# Fitting a minibinder to a restriction endonuclease

A surface made mostly of loops poses a mixed chemical problem: acidic side chains, exposed backbone and small hydrophobic patches all need suitable partners. Here that surface belongs to a type II restriction endonuclease from Pseudomonas alkylphenolica, and the binder is a helical protein of 76 residues. All structures and binding effects below are computed, not measured.

Target sequence: MAWNPHQGAFRTGLLKRWEKKCALTGLKNPNLLVASHIQAWALADNHARLDTDNGLLLATHIDRLFDCGLISFGEDGQLLISDDLAAEEHKILGLDQYTLIPTLSEGNRRYLEKHRKRFSFS

Starting binder: GSSSDRDDDRVKAFVLKIIKMLLNGEYKSMSKWVMKNNIRFIKRYAERAAKNGDNEEAAYLFKQYRRFKKILAKRQ

Structure prediction before any mutation:
Amino acid sequence: MAWNPHQGAFRTGLLKRWEKKCALTGLKNPNLLVASHIQAWALADNHARLDTDNGLLLATHIDRLFDCGLISFGEDGQLLISDDLAAEEHKILGLDQYTLIPTLSEGNRRYLEKHRKRFSFS
Amino acid sequence: GSSSDRDDDRVKAFVLKIIKMLLNGEYKSMSKWVMKNNIRFIKRYAERAAKNGDNEEAAYLFKQYRRFKKILAKRQ
Repeated sequence: MAWNPHQGAFRTGLLKRWEKKCALTGLKNPNLLVASHIQAWALADNHARLDTDNGLLLATHIDRLFDCGLISFGEDGQLLISDDLAAEEHKILGLDQYTLIPTLSEGNRRYLEKHRKRFSFS
Repeated sequence: GSSSDRDDDRVKAFVLKIIKMLLNGEYKSMSKWVMKNNIRFIKRYAERAAKNGDNEEAAYLFKQYRRFKKILAKRQ
């Protein structure tokens, strides 16, 4: 897939917005950070694809969990974990150490509502 | 009861979970990012409690906020 300059701006915006850290874990290593769309890129219109409110900066394993719907985030940023993820895996993945993502904008909340609905969290 | 009453109960339970983790000393294994976000959430809920007139609850929550804010500020 060819590099898309709008994807670069999206990542740059999220790095600034989330202080170069995973929103959930605080991981700082940029090699392990993903500019994740909340409403998936394939489902989003052109505005939402570039909207930094439609993004989270996430560690790679957190992004994978979020993207496939094994986790989501509540209206106040609280971590929600799907029943499809076994309790033993919560500890293996270190999810029991984390509670919330901070400082949600109104736009963040609207996109997260869509994510929760898509994956049957609420 | 309404769905907003259940949502308030869920948020209160979540705040109490955060406070329990911090009081049990789990902040020592938290990154500064995680700890900062947890104590800011306590403050936000304390402000909501004060606005609703729940002054005893608000006072308790602000006490926890100030306690852990001091601990966070001393971390390297």

At the start, Phe14, Ile18 and Met21 on the binder's first helix gather around target Thr99. On its second helix, Trp33 lies against the target loop around Ala23, while Phe41 and Arg48 reach target Asp76. Each mutant is compared with the parent sequence, meaning the best design so far.

1. Does binding drop with D7R, D9R, V11S and R66K? No, predicted binding climbs sharply. On the first helix, Asp7 has no lasting contact, whereas Arg7 forms a salt bridge with target Asp76. Ser11 replaces a glancing valine contact with hydrogen bonds to target Asp76 and Gln78, and binder Arg10 gains a salt bridge to target Glu75. Positions 9 and 66 stay off the interface. Better pairing with the acidic loop is a plausible cause, though no edit is isolated. All four carry forward.

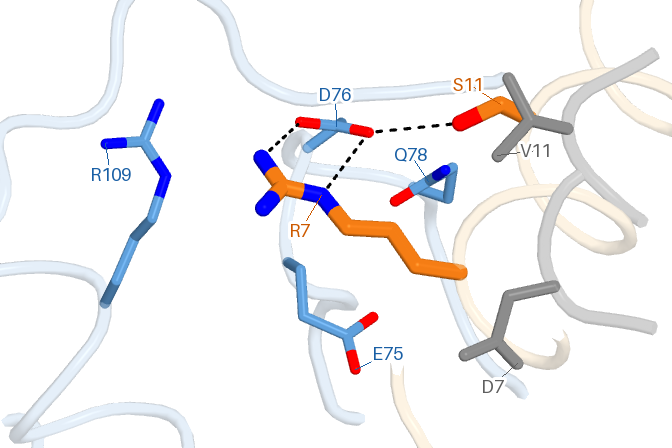
V11S and D7R near target Glu75, Asp76, Gln78 and Arg109, with old side chains gray, new ones orange and target residues blue. In every panel, a dashed line is a polar contact in that particular model; some don't hold up in repeat predictions, and the text doesn't count them.

2. Does F41Y cost us any binding? Yes, the prediction is weaker. On the second helix, tyrosine keeps phenylalanine's contact with target Leu100 and adds one with Asp76. However, binder Arg10 loses its hold on target Glu75 and Leu80, so accommodating the hydroxyl may shift the binder. Phe41 stays.

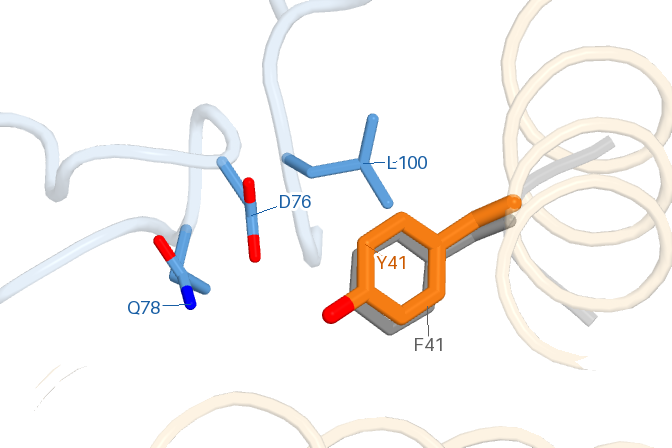
F41Y beside target Asp76, Gln78 and Leu100.

3. Should R48N go into the next round? No, it seems to undermine modelled binding. Arg48, on the second helix, only grazes target Asp76 in this parent sequence, and asparagine makes no lasting contact. Binder Arg10 again loses its salt bridge. A long, positive side chain may help near the acidic loop even without close pairing.

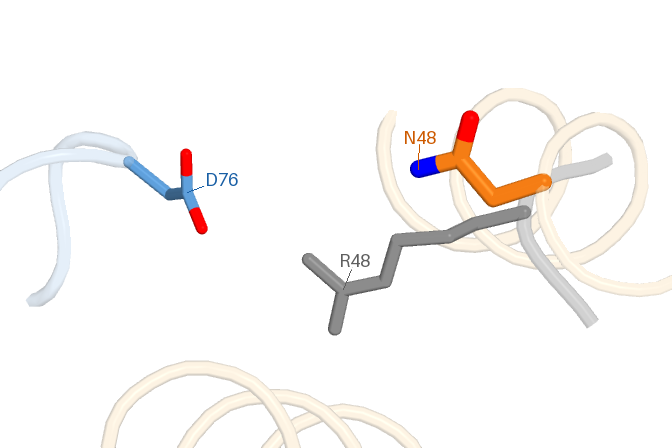
R48N near target Asp76.

4. Is the mutant with S31F, N37H, R40Y and F41Y a gain, a loss or neutral? A large predicted loss, with no reliable placement on the target. In the parent sequence, Ser31 brushes target Thr25, Asn37 rests on target Pro102 and Phe41 on target Leu100. Added rings could crowd this face, but the cause is unresolved.

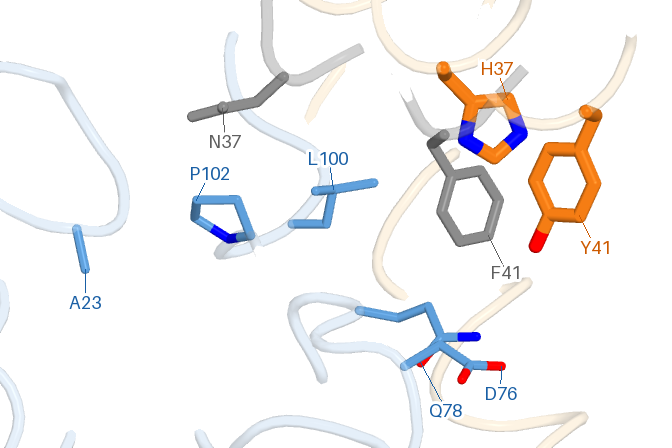
N37H and F41Y overlaid on the parent pose, near target Asp76, Leu100 and Pro102.

5. Can F14Y, N38D, F41R and R48Y be regarded as beneficial? No, they are predicted to be highly detrimental, and no convincing complex emerges. The set makes two packing phenylalanines more polar and puts a negative charge at binder position 38, where asparagine hydrogen-bonds to target Thr99. Burying those groups may be costly, though blame cannot be divided.

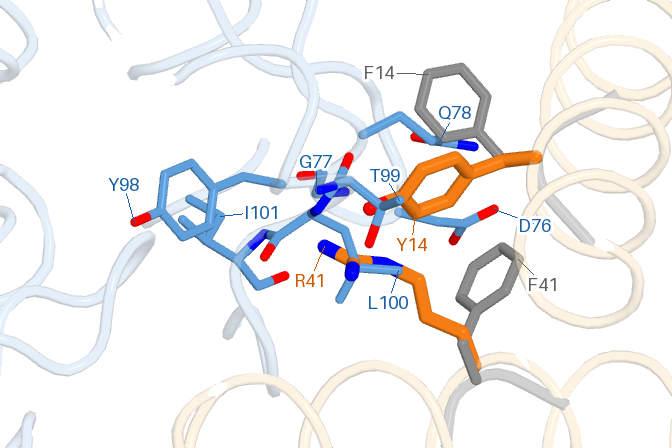
F14Y and F41R overlaid on the parent pose, near target Asp76, Gln78, Thr99 and Leu100.

6. Does R40S make the binder stickier? Yes, it is predicted to be stickier. Neither side chain at this second-helix position holds the target, so direct contacts do not explain the gain. Nearby, binder Phe41 picks up target Asp76 and binder Arg44 settles against target Thr103, although Ser11 loses its bond to target Gln78. The smaller residue may let the helix seat differently. R40S joins the parent sequence.

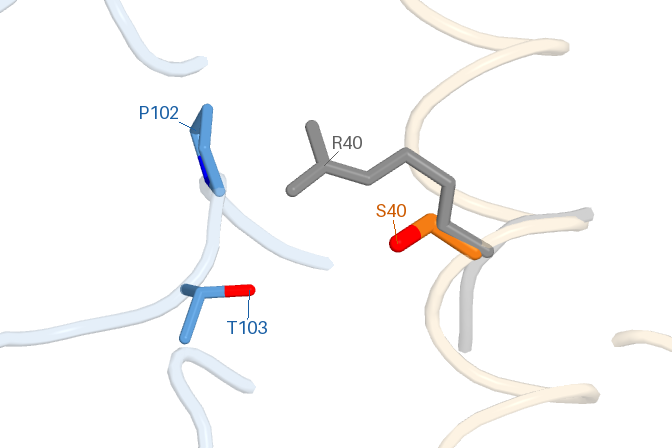
R40S with target Pro102 and Thr103.

7. Does binding drop with R7I, R10S, K17W and I18T? Yes, predicted binding drops steeply, leaving the pose uncertain. These first-helix edits remove the arginines paired with target Glu75 and Asp76, and alter two residues lying against target Thr99. Disturbing either patch could account for the result.

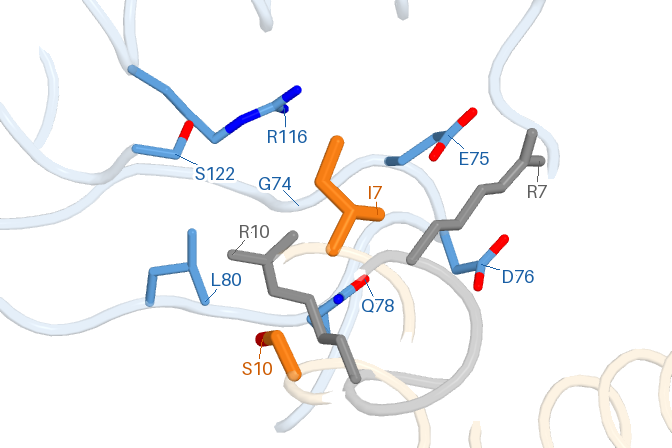
R10S and R7I with target Glu75, Asp76, Gln78 and Ser122.

8. Does R10S alone cost us anything? Yes, a great deal of predicted binding is lost. Arg10 lies along target Gly74, Gln78 and Leu80, pairs with Glu75 and hydrogen-bonds to the backbone of Ser122. Serine merely brushes Gln78. Arginine's reach and charged tip apparently outweigh any repulsion from nearby target Arg116.

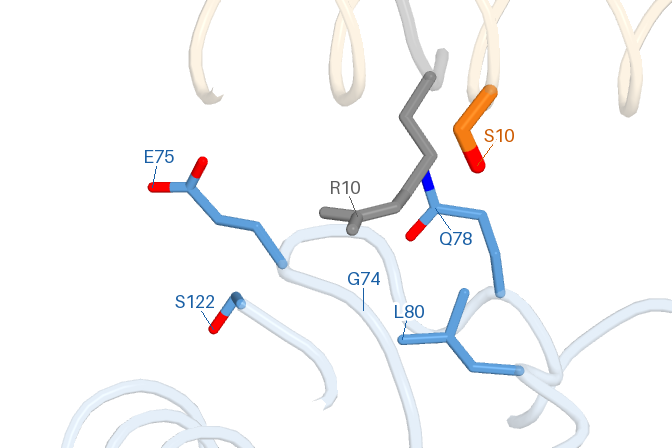
R10S among target Gly74, Glu75, Gln78, Leu80 and Ser122.

9. Should R9A, F14L, M21K and N52K go into the next round? They look optional, as computed binding is about the same. Leu14 keeps phenylalanine's contacts with target Gln78 and Thr99 and adds Leu100. Binder Lys21 still leans on target Thr99 and gains a hydrogen bond to the backbone of Asp96. Positions 9 and 52 remain unengaged. The extra contacts bring no net benefit, and the edits are not kept.

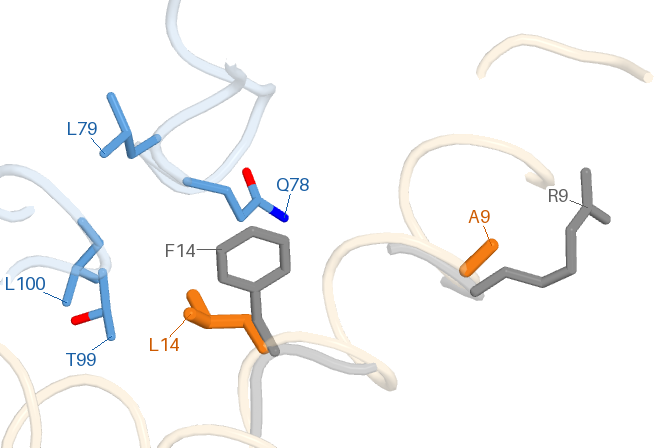
F14L and R9A with target Gln78, Thr99 and Leu100.

10. Do R7H, S11E, K17R and N37M amount to a gain, a loss or no change? A large loss in the prediction, with no dependable pose. Binder Arg7 and Ser11 both engage target Asp76, so removing the positive charge and adding a glutamate could turn attraction into repulsion. The other edits, facing target Thr99 and Pro102, may contribute too.

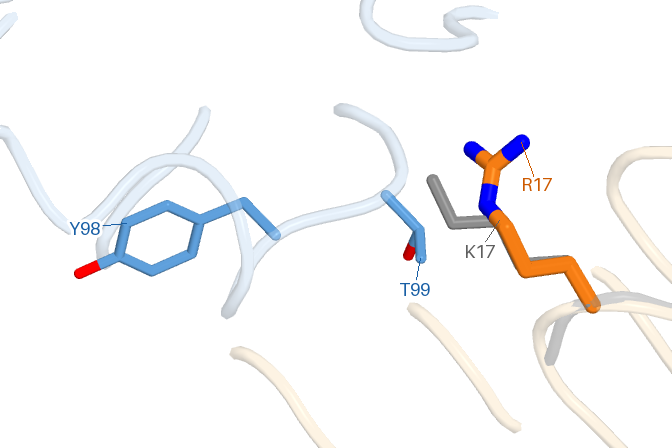
K17R overlaid on the parent pose, beside target Tyr98 and Thr99.

11. Can R10H be regarded as beneficial? No, it is strongly detrimental to modelled binding. Like serine, histidine only skims target Gln78, giving up the salt bridge to Glu75 and the backbone bond to Ser122. Histidine is shorter than arginine and mostly uncharged, so both substitutions suggest a need for length and positive charge.

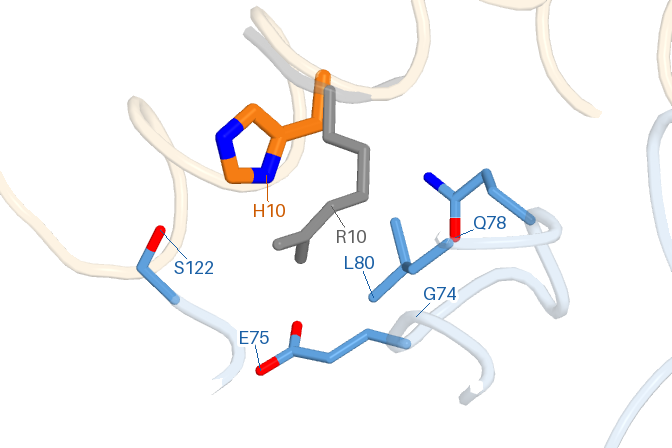
R10H near target Glu75, Gln78, Leu80 and Ser122.

12. Does F41L make the binder stickier? No, it is expected to be far less sticky. Leucine still meets target Leu100 but loses Asp76. That aspartate also loses its salt bridge with binder Arg7, while gaining one with binder Arg44. The flat ring may support the arrangement at the acidic loop better than a branched chain does.

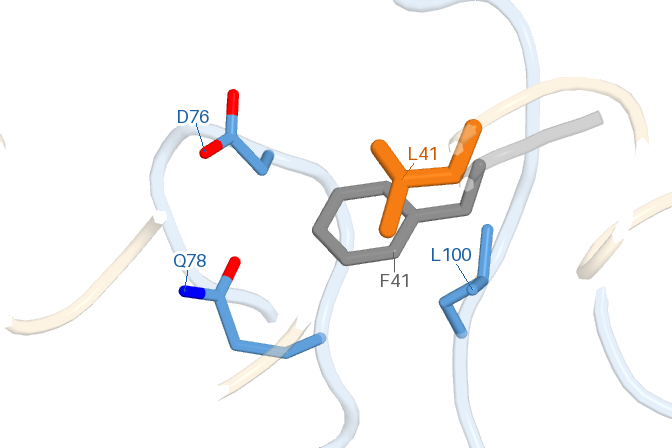
F41L beside target Asp76, Gln78 and Leu100.

13. Does binding drop with R48A? Yes, computed binding falls a long way. In the current parent sequence, Arg48 forms a salt bridge with target Asp76, which alanine cannot replace. Binder Arg7 also lets go of target Glu75 and Asp76. Together with R48N, this suggests that Arg48 helps secure the acidic loop.

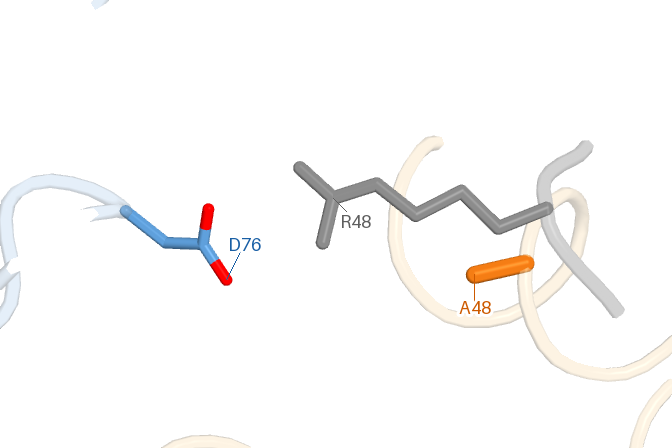
R48A near target Asp76.

14. Do F14L, L16E, S29T and N38Q cost us any binding? No, the mutant gains predicted binding. Leu14 again adds target Leu100 to its contacts. On the second helix, the longer Gln38 keeps the hydrogen bond to target Thr99 and also nestles against it, while binder Asn37 reaches target Leu100. Glu16 and Thr29 make no lasting contact. Closer packing may explain the gain, but no single edit can claim it. All four enter the parent sequence.

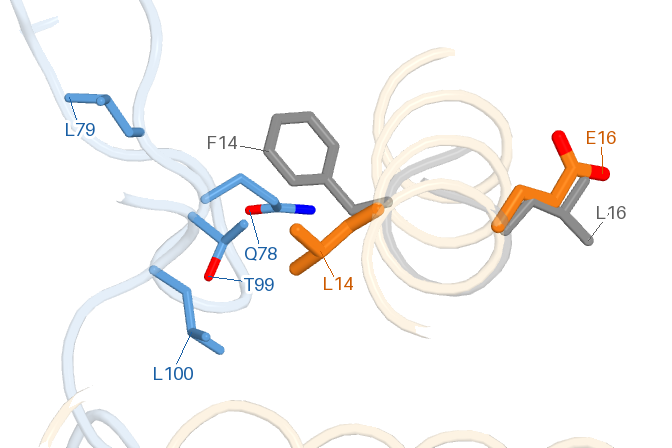
F14L and L16E with target Gln78, Thr99 and Leu100.

15. Should G1N, W33Y, Q38N and I39V go into the next round? They are optional, since predicted binding seems unaffected. Tyr33 covers much the same loop as tryptophan, keeping the backbone bond to target Ala23 while losing the one to Cys22 and the contacts with Glu19 and Pro102. Asn38 here both bonds to and rests against target Thr99, so that packing does not require glutamine. Positions 1 and 39 stay clear of the target. The parent sequence is unchanged.

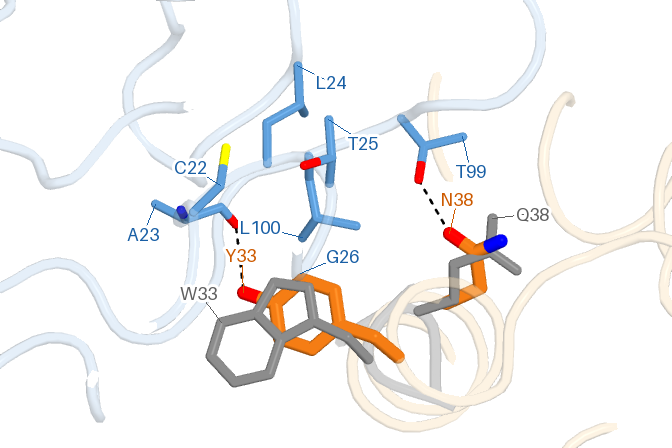
W33Y and Q38N with target Cys22, Ala23, Thr25 and Thr99.

16. Is the combination of R6H, R10H, I18K and Q38R a gain, a loss or neutral? A large computed loss, without a trustworthy bound structure. R10H is already damaging alone and may suffice. The set also replaces the arginine touching target Ser122 and brings two positive charges to target Thr99, which has no charge to balance them.

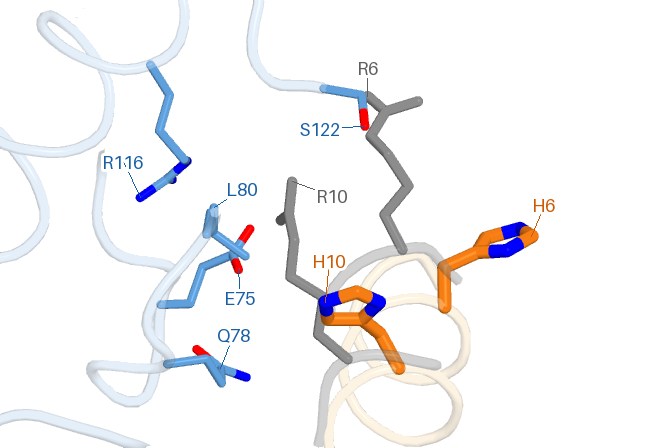
R10H and R6H overlaid on the parent pose, near target Glu75, Gln78, Arg116 and Ser122.

17. Can R6K be regarded as beneficial? No, it is predicted to be inconsequential. Arg6, early in the first helix, rests against target Ser122, which lysine hardly reaches. That contact vanishes in several weaker mutants, but this result suggests its loss is not their main problem. Arg6 stays.

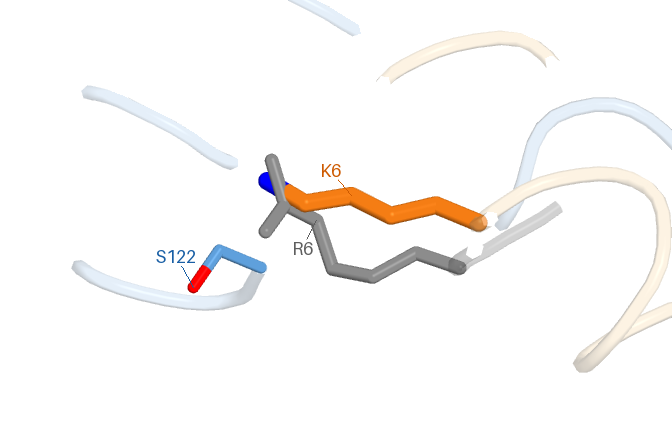
R6K beside target Ser122.

18. Does F41M make the binder stickier? No, it is modelled as much less sticky. Methionine touches target Asp76 and Leu100 just as phenylalanine does, so its partners alone do not explain the drop. Elsewhere, binder Asn37 loses target Leu100 and binder Arg44 loses a hydrogen bond to target Thr103. With leucine also much worse and tyrosine worse, the site seems to prefer a rigid ring without a hydroxyl.

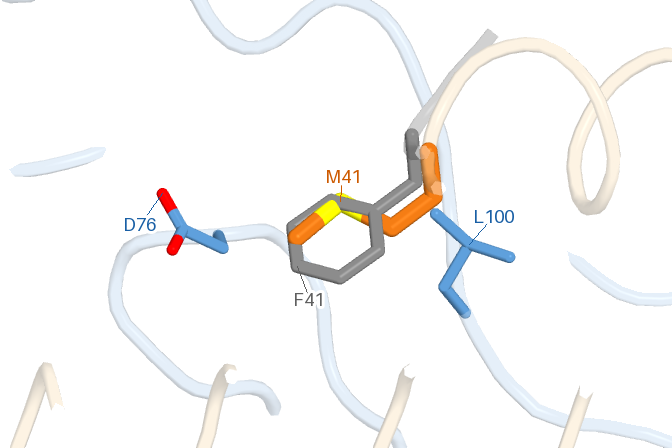
F41M beside target Asp76 and Leu100.

19. Does binding drop with S11A, K17Q, M21F and R48K? Yes, it drops heavily in the prediction. Target Asp76 loses both its hydrogen bond from binder Ser11 and its salt bridge from position 48, even though lysine keeps the charge. Gln17 still meets target Thr99, but binder Ile18 and the new Phe21 do not. Two patches weaken together, so their shares are unknown, and the edits are dropped.

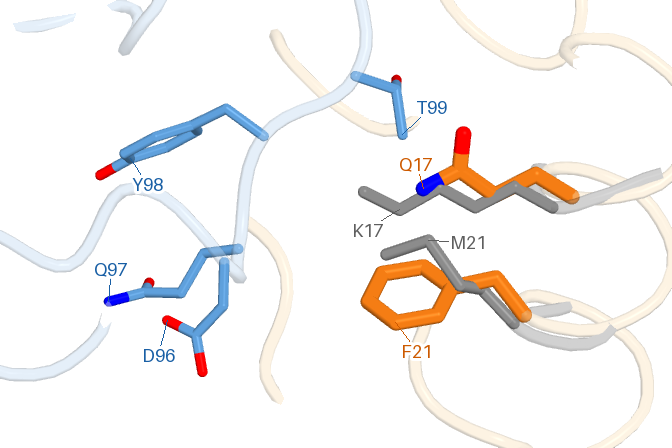
M21F and K17Q with target Asp96, Gln97, Tyr98 and Thr99.

The best design overall is mutant 14, predicted to bind far better than the start. It carries D7R, D9R, V11S, F14L, L16E, S29T, N38Q, R40S and R66K.

Final binder: GSSSDRRDRRSKALVEKIIKMLLNGEYKTMSKWVMKNQISFIKRYAERAAKNGDNEEAAYLFKQYKRFKKILAKRQ

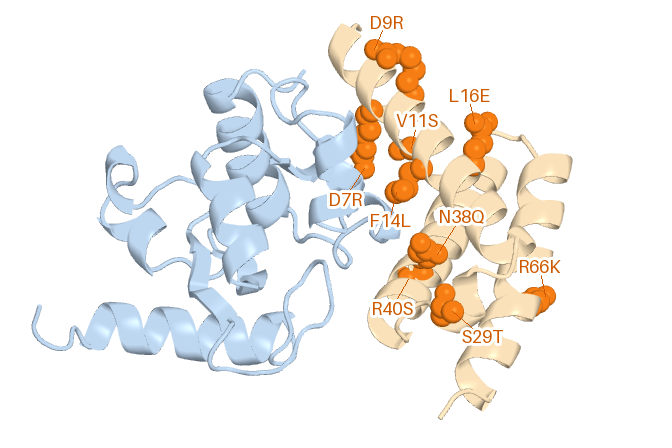
The final complex, with the target pale blue, the binder pale orange and side chains that differ from the start as orange spheres.

The predictions favor a binder that surrounds target Glu75 and Asp76 with arginines at positions 7, 10 and 48, plus a small hydrogen-bond donor at 11. Single edits support Arg10 and Arg48 directly, while the case for Arg7 and Ser11 rests on contacts and grouped edits. Between target Asp76 and Leu100, they favor phenylalanine at binder position 41.

Around target Thr99, the favored binder offers hydrophobic side chains at 14 and 18, a long flexible one at 21 and a neutral amide at 38. An aromatic residue able to donate a hydrogen bond suits position 33, against the target's Ala23 loop. Just off the interface, serine does better than arginine at binder position 40.

The predictions argue against shortening Arg10 or Arg48 and against swapping Phe41 for tyrosine, leucine or methionine. More tentatively, because the evidence comes from combined edits, they also disfavor an acid facing target Asp76 and charged residues at binder positions 18 and 38.